# A nanobody against a Bacillaceae KTSC domain-containing protein

The surface that the nanobody covered on this KTSC domain-containing protein from Bacillaceae had two neighboring parts. One was a helix displaying phenylalanine, isoleucine and leucine beside polar side chains. The other was the N-terminal segment, where a strand and a loop led into a helical stretch carrying glutamate and tryptophan. All structures here were modeled, and every effect on binding is a prediction drawn from them, not a measurement.

Target sequence: MQFTTFHSEEWNLKTFHTIGYQKDSETLHVCLHGGSTLEVLGVTEQRLFEFILAPYKEQYLQNQLLPNHEVKVVQSKS

Starting nanobody: EVQLVESGGGLVQPGGSLRLSCAASGFTISSYIIAWYRQAPGKGRELVAGISQSGLLLYADSVKGRFTISRDNAKNTLYLQMNSLRPEDTAVYYCAAYGLSGYFSPLEEHWGQGTLVTVSS

Predicted structure:
């Protein structure tokens, strides 16, 4: 089941405000402002924990998650 | 409602110790990711230490070996034991909670109001 985590402007989030995590499939969902969702595969709870606590979440996404995981782009219907 | 209240801050000399508390209400602390952040004047907030729902720990490199995060589930309280304090540890310390259980609270993350720690001779 997909989970959505809330966000605050203090994190200087430009690309996304919302994430979700499916533990059973180890899949992180990053909901982009443009309506697309990134499905980042193989994200362990430790990795998710590090991401949630990162003070620079955009940098963490770009430098630690996207290069090290299989990523699927899912376009939401409008 | 979710509420976080920090306490235990104060003035301490270099090399001293303080224990910060973050009392939680409106949720069970073990069901959330809970962390301490700090913010020095003129700087952005930085992570100090975090504890996950399952007990995973994360420490900033600058505090490893000196600070210990812990929780007391019976008291629904998060602690930060700060030893060997240095002037650069001077900051307002904040407690934050993030929901990642099988269901989530409201879309906003939750923060306390902060407790000031001053390390000065």
């Amino acid at each position: 089941m997909q989970f959505t985590t809330f966000h605050s402007e203090e994190w200087n989030l430009k690309t996304f405000h919302t994430i979700g995590y499916q533990k059973d499939s180890e899949t992180l969902h990053v909901c982009l402002h443009g309506g697309s969702t990134l499905e980042v595969l193989g994200v362990t709870e430790q990795r998710l924990f590090e991401f949630i606590l990162a003070p620079y979440k955009e940098q963490y996404l770009q430098n630690q998650l996207l290069p090290n995981h299989e990523v699927k782009v899912v376009q939401s219907k409008s | 409602e979710v509420q976080l209240v920090e306490s235990g801050g104060g003035l301490v000399q270099p090399g001293g110790s303080l224990r910060l508390s973050c009392a939680a209400s409106g949720f069970t602390i073990s069901s959330y990711i809970i962390a301490w952040y700090r913010q020095a004047p003129g700087k952005g907030r930085e992570l100090v230490a975090g504890i996950s729902q399952s007990g995973l720990l994360l420490y900033a490199d600058s505090v490893k070996g000196r600070f210990t995060i812990s929780r007391d589930n019976a008291k629904n309280t998060l602690y930060l034991q700060m030893n060997s304090l240095r002037p650069e540890d001077t900051a307002v310390y904040y407690c934050a909670a993030y929901g990642l259980s099988g269901y989530f609270s409201p879309l906003e993350e939750h923060w306390g109001q902060g407790t000031l720690v001053t390390v000065s001779s």

Numbering runs sequentially along each chain and follows no antibody scheme. Initially, CDR1 and CDR2 covered target F49, I52 and L53, framework Y37 and W111 met target W11, and CDR3 spanned both parts. Each mutant was made from the current lead, at first the starting nanobody, and compared with it.

## L58K + F104L

L58 in CDR2 lay against target F49 and E50, and F104 in CDR3 against target F3. With both replaced, predicted binding was essentially unchanged, and the edits were not kept. K58 retained only F49, while L104 found no lasting partner, suggesting that the lost contacts contributed little.

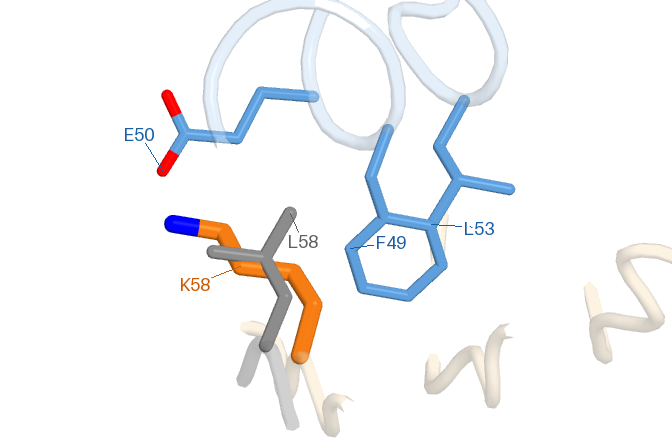
L58K is shown with the old side chain in gray, the new one in orange, and target F49, E50 and L53 in blue. Here and below, any dashes link polar atoms that lie close in one sampled model; the text follows the consensus of the predictions, so the two can differ.

## A35M + L57P

A35 in CDR1 touched target L53, while L57 in CDR2 only grazed target F49. The pair was predicted to destabilize the complex severely and was dropped. No reliable pose emerged. Methionine may have crowded L53, or proline may have distorted CDR2.

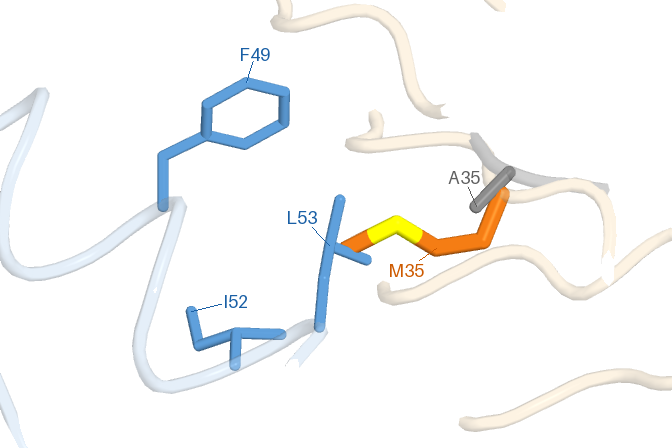
A35M is shown near target F49, I52 and L53, with the mutant laid onto the earlier design's pose.

## E108L + E109Y

In CDR3, E108 had no regular partner, whereas E109 packed against and hydrogen-bonded to target W11, close to the like charge of target E10. This mutant was computed to be about neutral and was set aside. L108 reached target H7, and Y109 kept the W11 interactions while touching E10. Contacts with target F3 and F6 disappeared, perhaps offsetting any relief of repulsion.

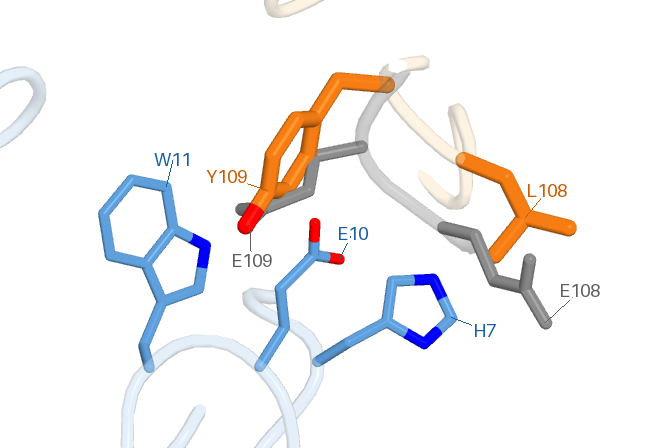
E108L + E109Y is shown with target H7, E10 and W11, the old binder laid onto the new pose.

## L56R + Y98F + G99R

L56 in CDR2 rested on target Q46 and F49. In CDR3, Y98 contacted target W11, I52 and L53, while G99 had no consistent contact. Predicted binding was improved, and this mutant became the current lead.

R56 kept both neighbors, F98 kept W11 and L53, and R99 found none. Binder L107 gained a main-chain hydrogen bond with target T5. Added positive charge may have suited a site bearing several glutamates, but no single edit could be credited.

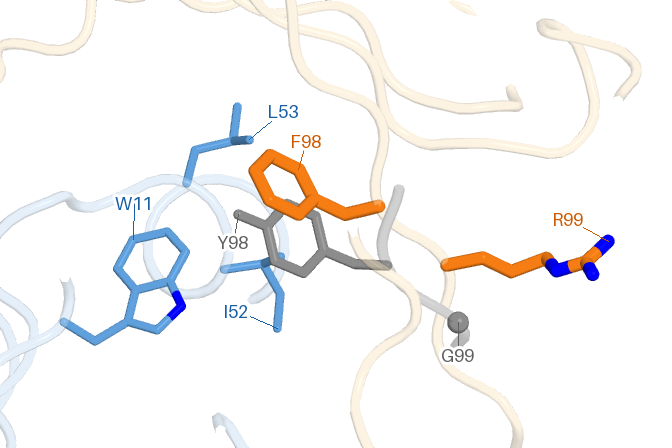
Y98F + G99R is shown beside target W11, I52 and L53.

## F104W

F104, which leaned on target F3, was enlarged to tryptophan. Predicted binding stayed about the same, so phenylalanine remained. W104 touched target F3 and T18 and formed a backbone hydrogen bond with F3, while binder R56 lost its packing against target Q46. Extra aromatic surface here apparently offered little net benefit.

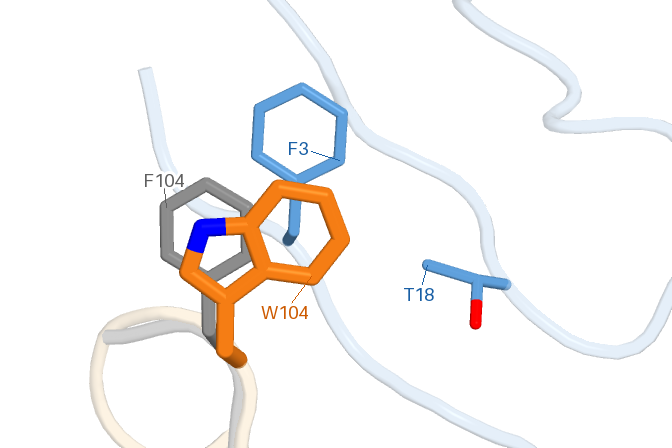
F104W is shown with target F3 and T18.

## I33T + F104P

I33 in CDR1 spanned target F49, I52 and L53, and F104 met target F3. The edits were predicted neither to strengthen nor to weaken binding appreciably and were not retained. T33 gave up I52 and P104 disengaged, but binder F98 picked up I52 and binder S101 bonded to the F3 backbone. These neighbors may have compensated.

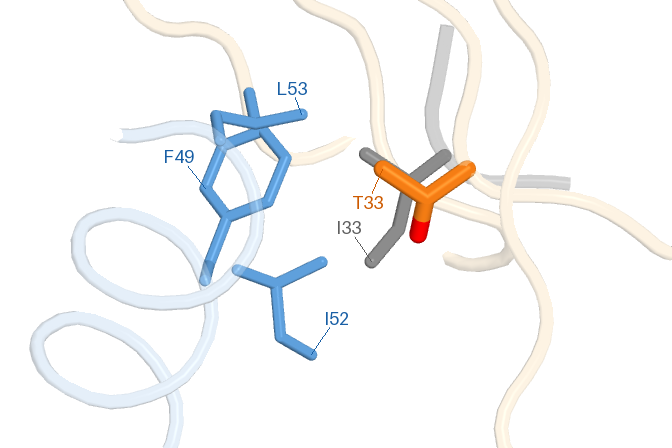
I33T is shown against target F49, I52 and L53.

## S52Y + R56M + F98L

In CDR2, S52 touched target F49 and R56 touched Q46 and F49, while F98 in CDR3 contacted target W11 and L53. The computed effect was roughly neutral, leaving the current lead in place. Y52 added a hydrogen bond to target E45, M56 preserved the packing, and L98 held only W11. Gains and losses may have balanced.

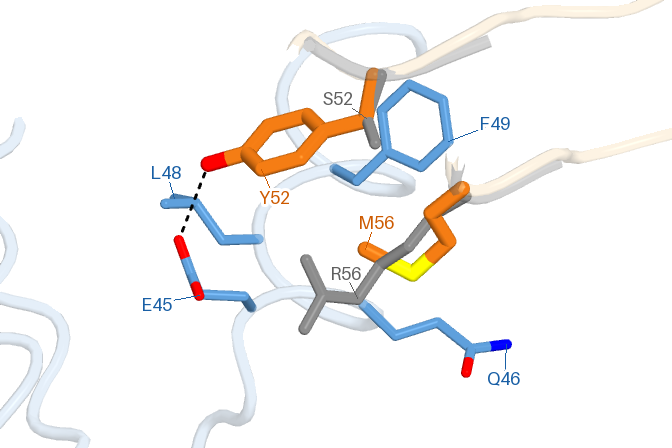
S52Y + R56M is shown with target E45, Q46, L48 and F49.

## E108Y

E108 in CDR3 still lacked a stable target contact. Tyrosine there was predicted to strengthen binding greatly, and the edit joined the current lead.

Y108 lay against target T5 and H7. Binder Y37 also gained packing with target W11 and L53, and binder F98 with target I52. The ring probably supplied useful surface against the N-terminal segment, and removing a negative charge may also have helped.

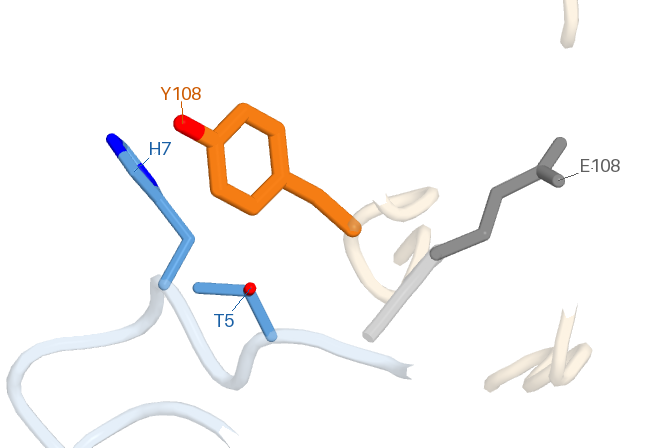
E108Y is shown with target T5 and H7, the old binder laid onto the new pose.

## I51T + S52V + F98T

In CDR2, I51 brushed target F49 and S52 sat against it. F98 now nestled among target F6, W11, I52 and L53. The combination was computed to be strongly unfavorable and was discarded. T51 had no lasting contact, V52 kept F49, and T98 exchanged its packing for a hydrogen bond to target T4. Since leucine had been tolerated at 98, losing a sizable hydrophobic group was a plausible cause, although the CDR2 edits may have contributed.

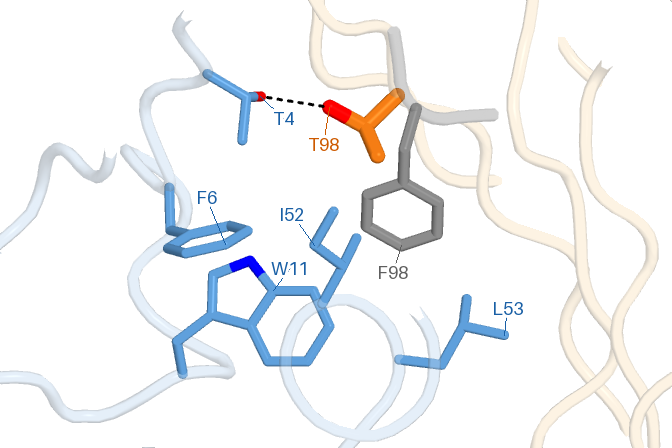
F98T is shown among target T4, F6, W11, I52 and L53.

## R99Y + L107H + E109F

In CDR3, the R99 and L107 backbones bonded to target T4, and L107 also to T5. E109 packed against target F6, H7 and W11, hydrogen-bonding to W11 and the H7 and S8 backbone. Predicted binding was reduced, and the edits were left behind. Y99 preserved its bond, but H107 disengaged and F109 merely skimmed target E10. A phenyl ring cannot replace a carboxylate's hydrogen bonds, which may explain part of the loss.

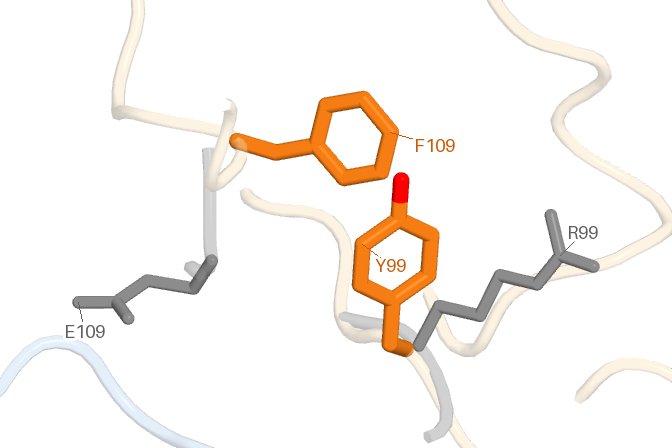
R99Y + E109F is shown with the old binder laid onto the new pose and no target residue close enough to draw.

## I34T + S101G

I34 in CDR1 made no persistent contact, and S101 in CDR3 shared a backbone hydrogen bond with target F3. Together the edits were predicted to stabilize the complex, and both entered the current lead.

T34 remained without a partner, G101 kept the bond, and binder Y103 gained contact with F3. Glycine may have let the loop settle against the strand, but the contacts did not clearly explain the gain or assign it to either edit.

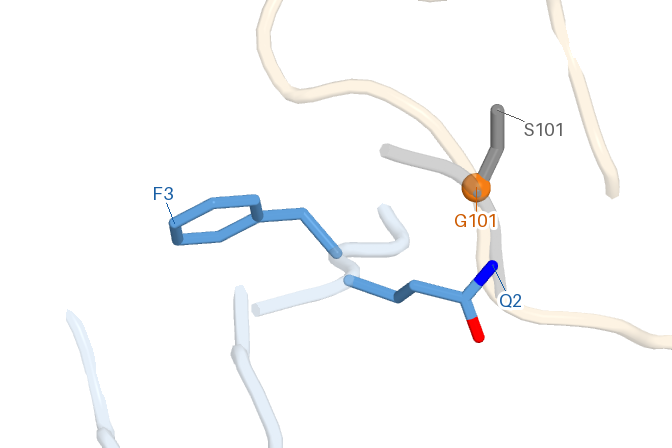
S101G is shown beside target Q2 and F3.

## R56E + E109M

R56 hydrogen-bonded to target Q46 and lay against Q46 and F49, while E109 bonded to target H7, S8 and W11. Predicted binding was sharply reduced, and neither edit survived. E56 scarcely reached its neighbors, and M109 touched target E10 and W11 without hydrogen bonds. Likely costs were the lost polar network and a new negative charge near the helix carrying target E45 and E50.

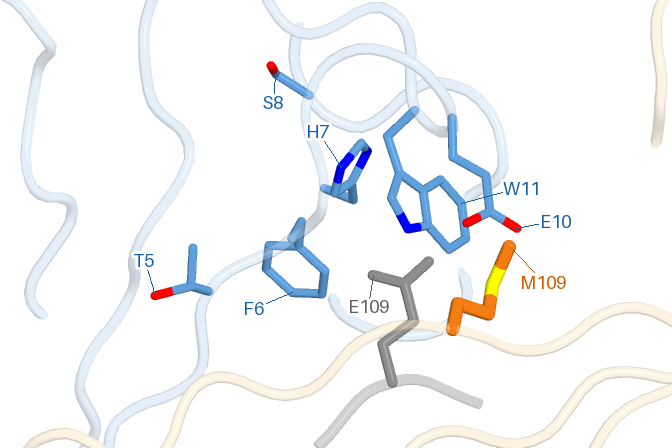
E109M is shown with target T5, F6, H7, S8, E10 and W11.

## R56M + L58K + G101P

R56 engaged target Q46 and F49, L58 covered target F49 and E50, and G101 bonded to the target F3 backbone. This mutant was predicted to weaken binding markedly and was not adopted. The pose shifted, M56 lacked the Q46 hydrogen bond, and P101 lost F3. A new salt bridge from K58 to target E50 was evidently too little compensation.

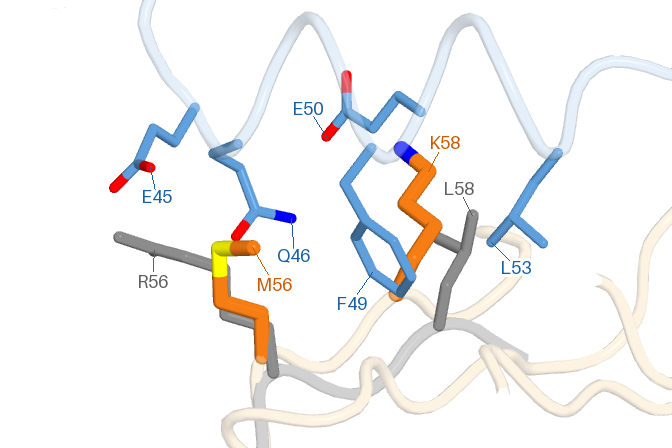
R56M + L58K is shown with target E45, Q46, F49, E50 and L53.

## G101P

Here only G101, the backbone partner of target F3, was replaced. Proline was computed to be highly unfavorable, so glycine stayed. The bond vanished again, probably because proline, unlike serine and glycine, lacks an amide hydrogen and tightly restricts the backbone. This edit alone could have accounted for the preceding result.

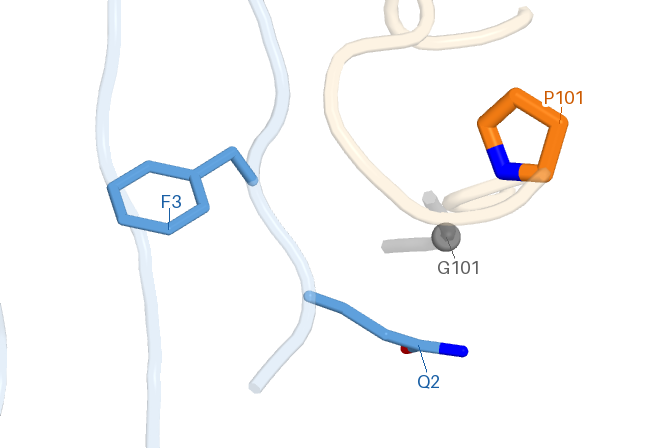
G101P is shown near target Q2 and F3.

## L57G

L57 in CDR2 had only a glancing contact with target F49. Removing its side chain left predicted binding practically unchanged, and leucine was retained. G57 had no steady partner and binder R56 lost its F49 packing, suggesting that neither contact was essential.

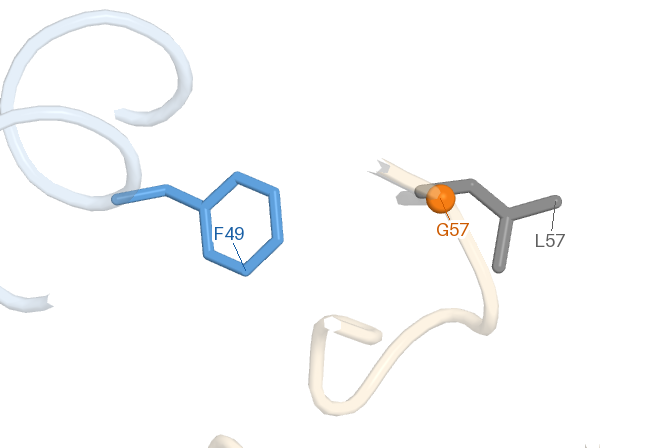
L57G is shown with target F49.

## L100Y + L107T

In CDR3, L100 lay along target Q2, F3 and T4, while L107 by now only grazed target H7. The pair was predicted to weaken binding and was dropped. Y100 contacted target T4, F6 and I52, and T107 touched H7 and bonded to the target T5 backbone. Binder I33 and F98 both lost I52, so the larger tyrosine may have displaced existing packing.

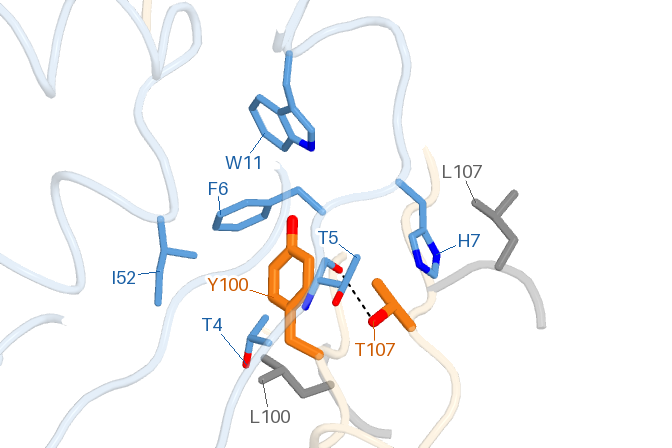
L100Y + L107T is shown with target T4, T5, F6, H7, W11 and I52, the old binder laid onto the new pose.

## L56R + Y98F + G99R + E108Y + I34T + S101G

The best design overall carried these edits. Its predicted binding was greatly improved over the start, and its interface was modeled with confidence.

Final nanobody: EVQLVESGGGLVQPGGSLRLSCAASGFTISSYITAWYRQAPGKGRELVAGISQSGRLLYADSVKGRFTISRDNAKNTLYLQMNSLRPEDTAVYYCAAFRLGGYFSPLYEHWGQGTLVTVSS

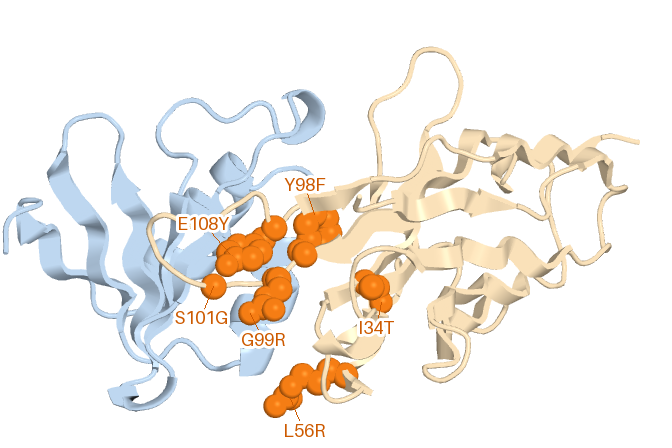
The final complex is shown with the target in pale blue, the binder in pale orange, and side chains differing from the start as orange spheres.

## What the target wanted from a binder

The predictions favored largely hydrophobic cover for target F49, I52, L53 and W11, supplied by binder I33, A35, Y37, L47, L58, F98 and W111. Position 98 appeared to suit a sizable nonpolar side chain, while arginine at 56 combined packing with a hydrogen bond to target Q46.

Along the target's N-terminal segment, they favored backbone hydrogen bonds from binder 99 and 101, leucine at 100, and glutamate at 109 bonding to target H7, S8 and W11. Tyrosine at 108 gave the clearest single-edit gain, although it was not among the final model's steady contacts. Positions 57 and 104 offered little through the side chains tried.

Proline at 101 was the clearest thing to avoid. On the weaker evidence of combined edits, the predictions also disfavored threonine at 98, glutamate at 56, tyrosine at 100, side chains at 109 that lost its hydrogen bonds, and methionine at 35 together with proline at 57.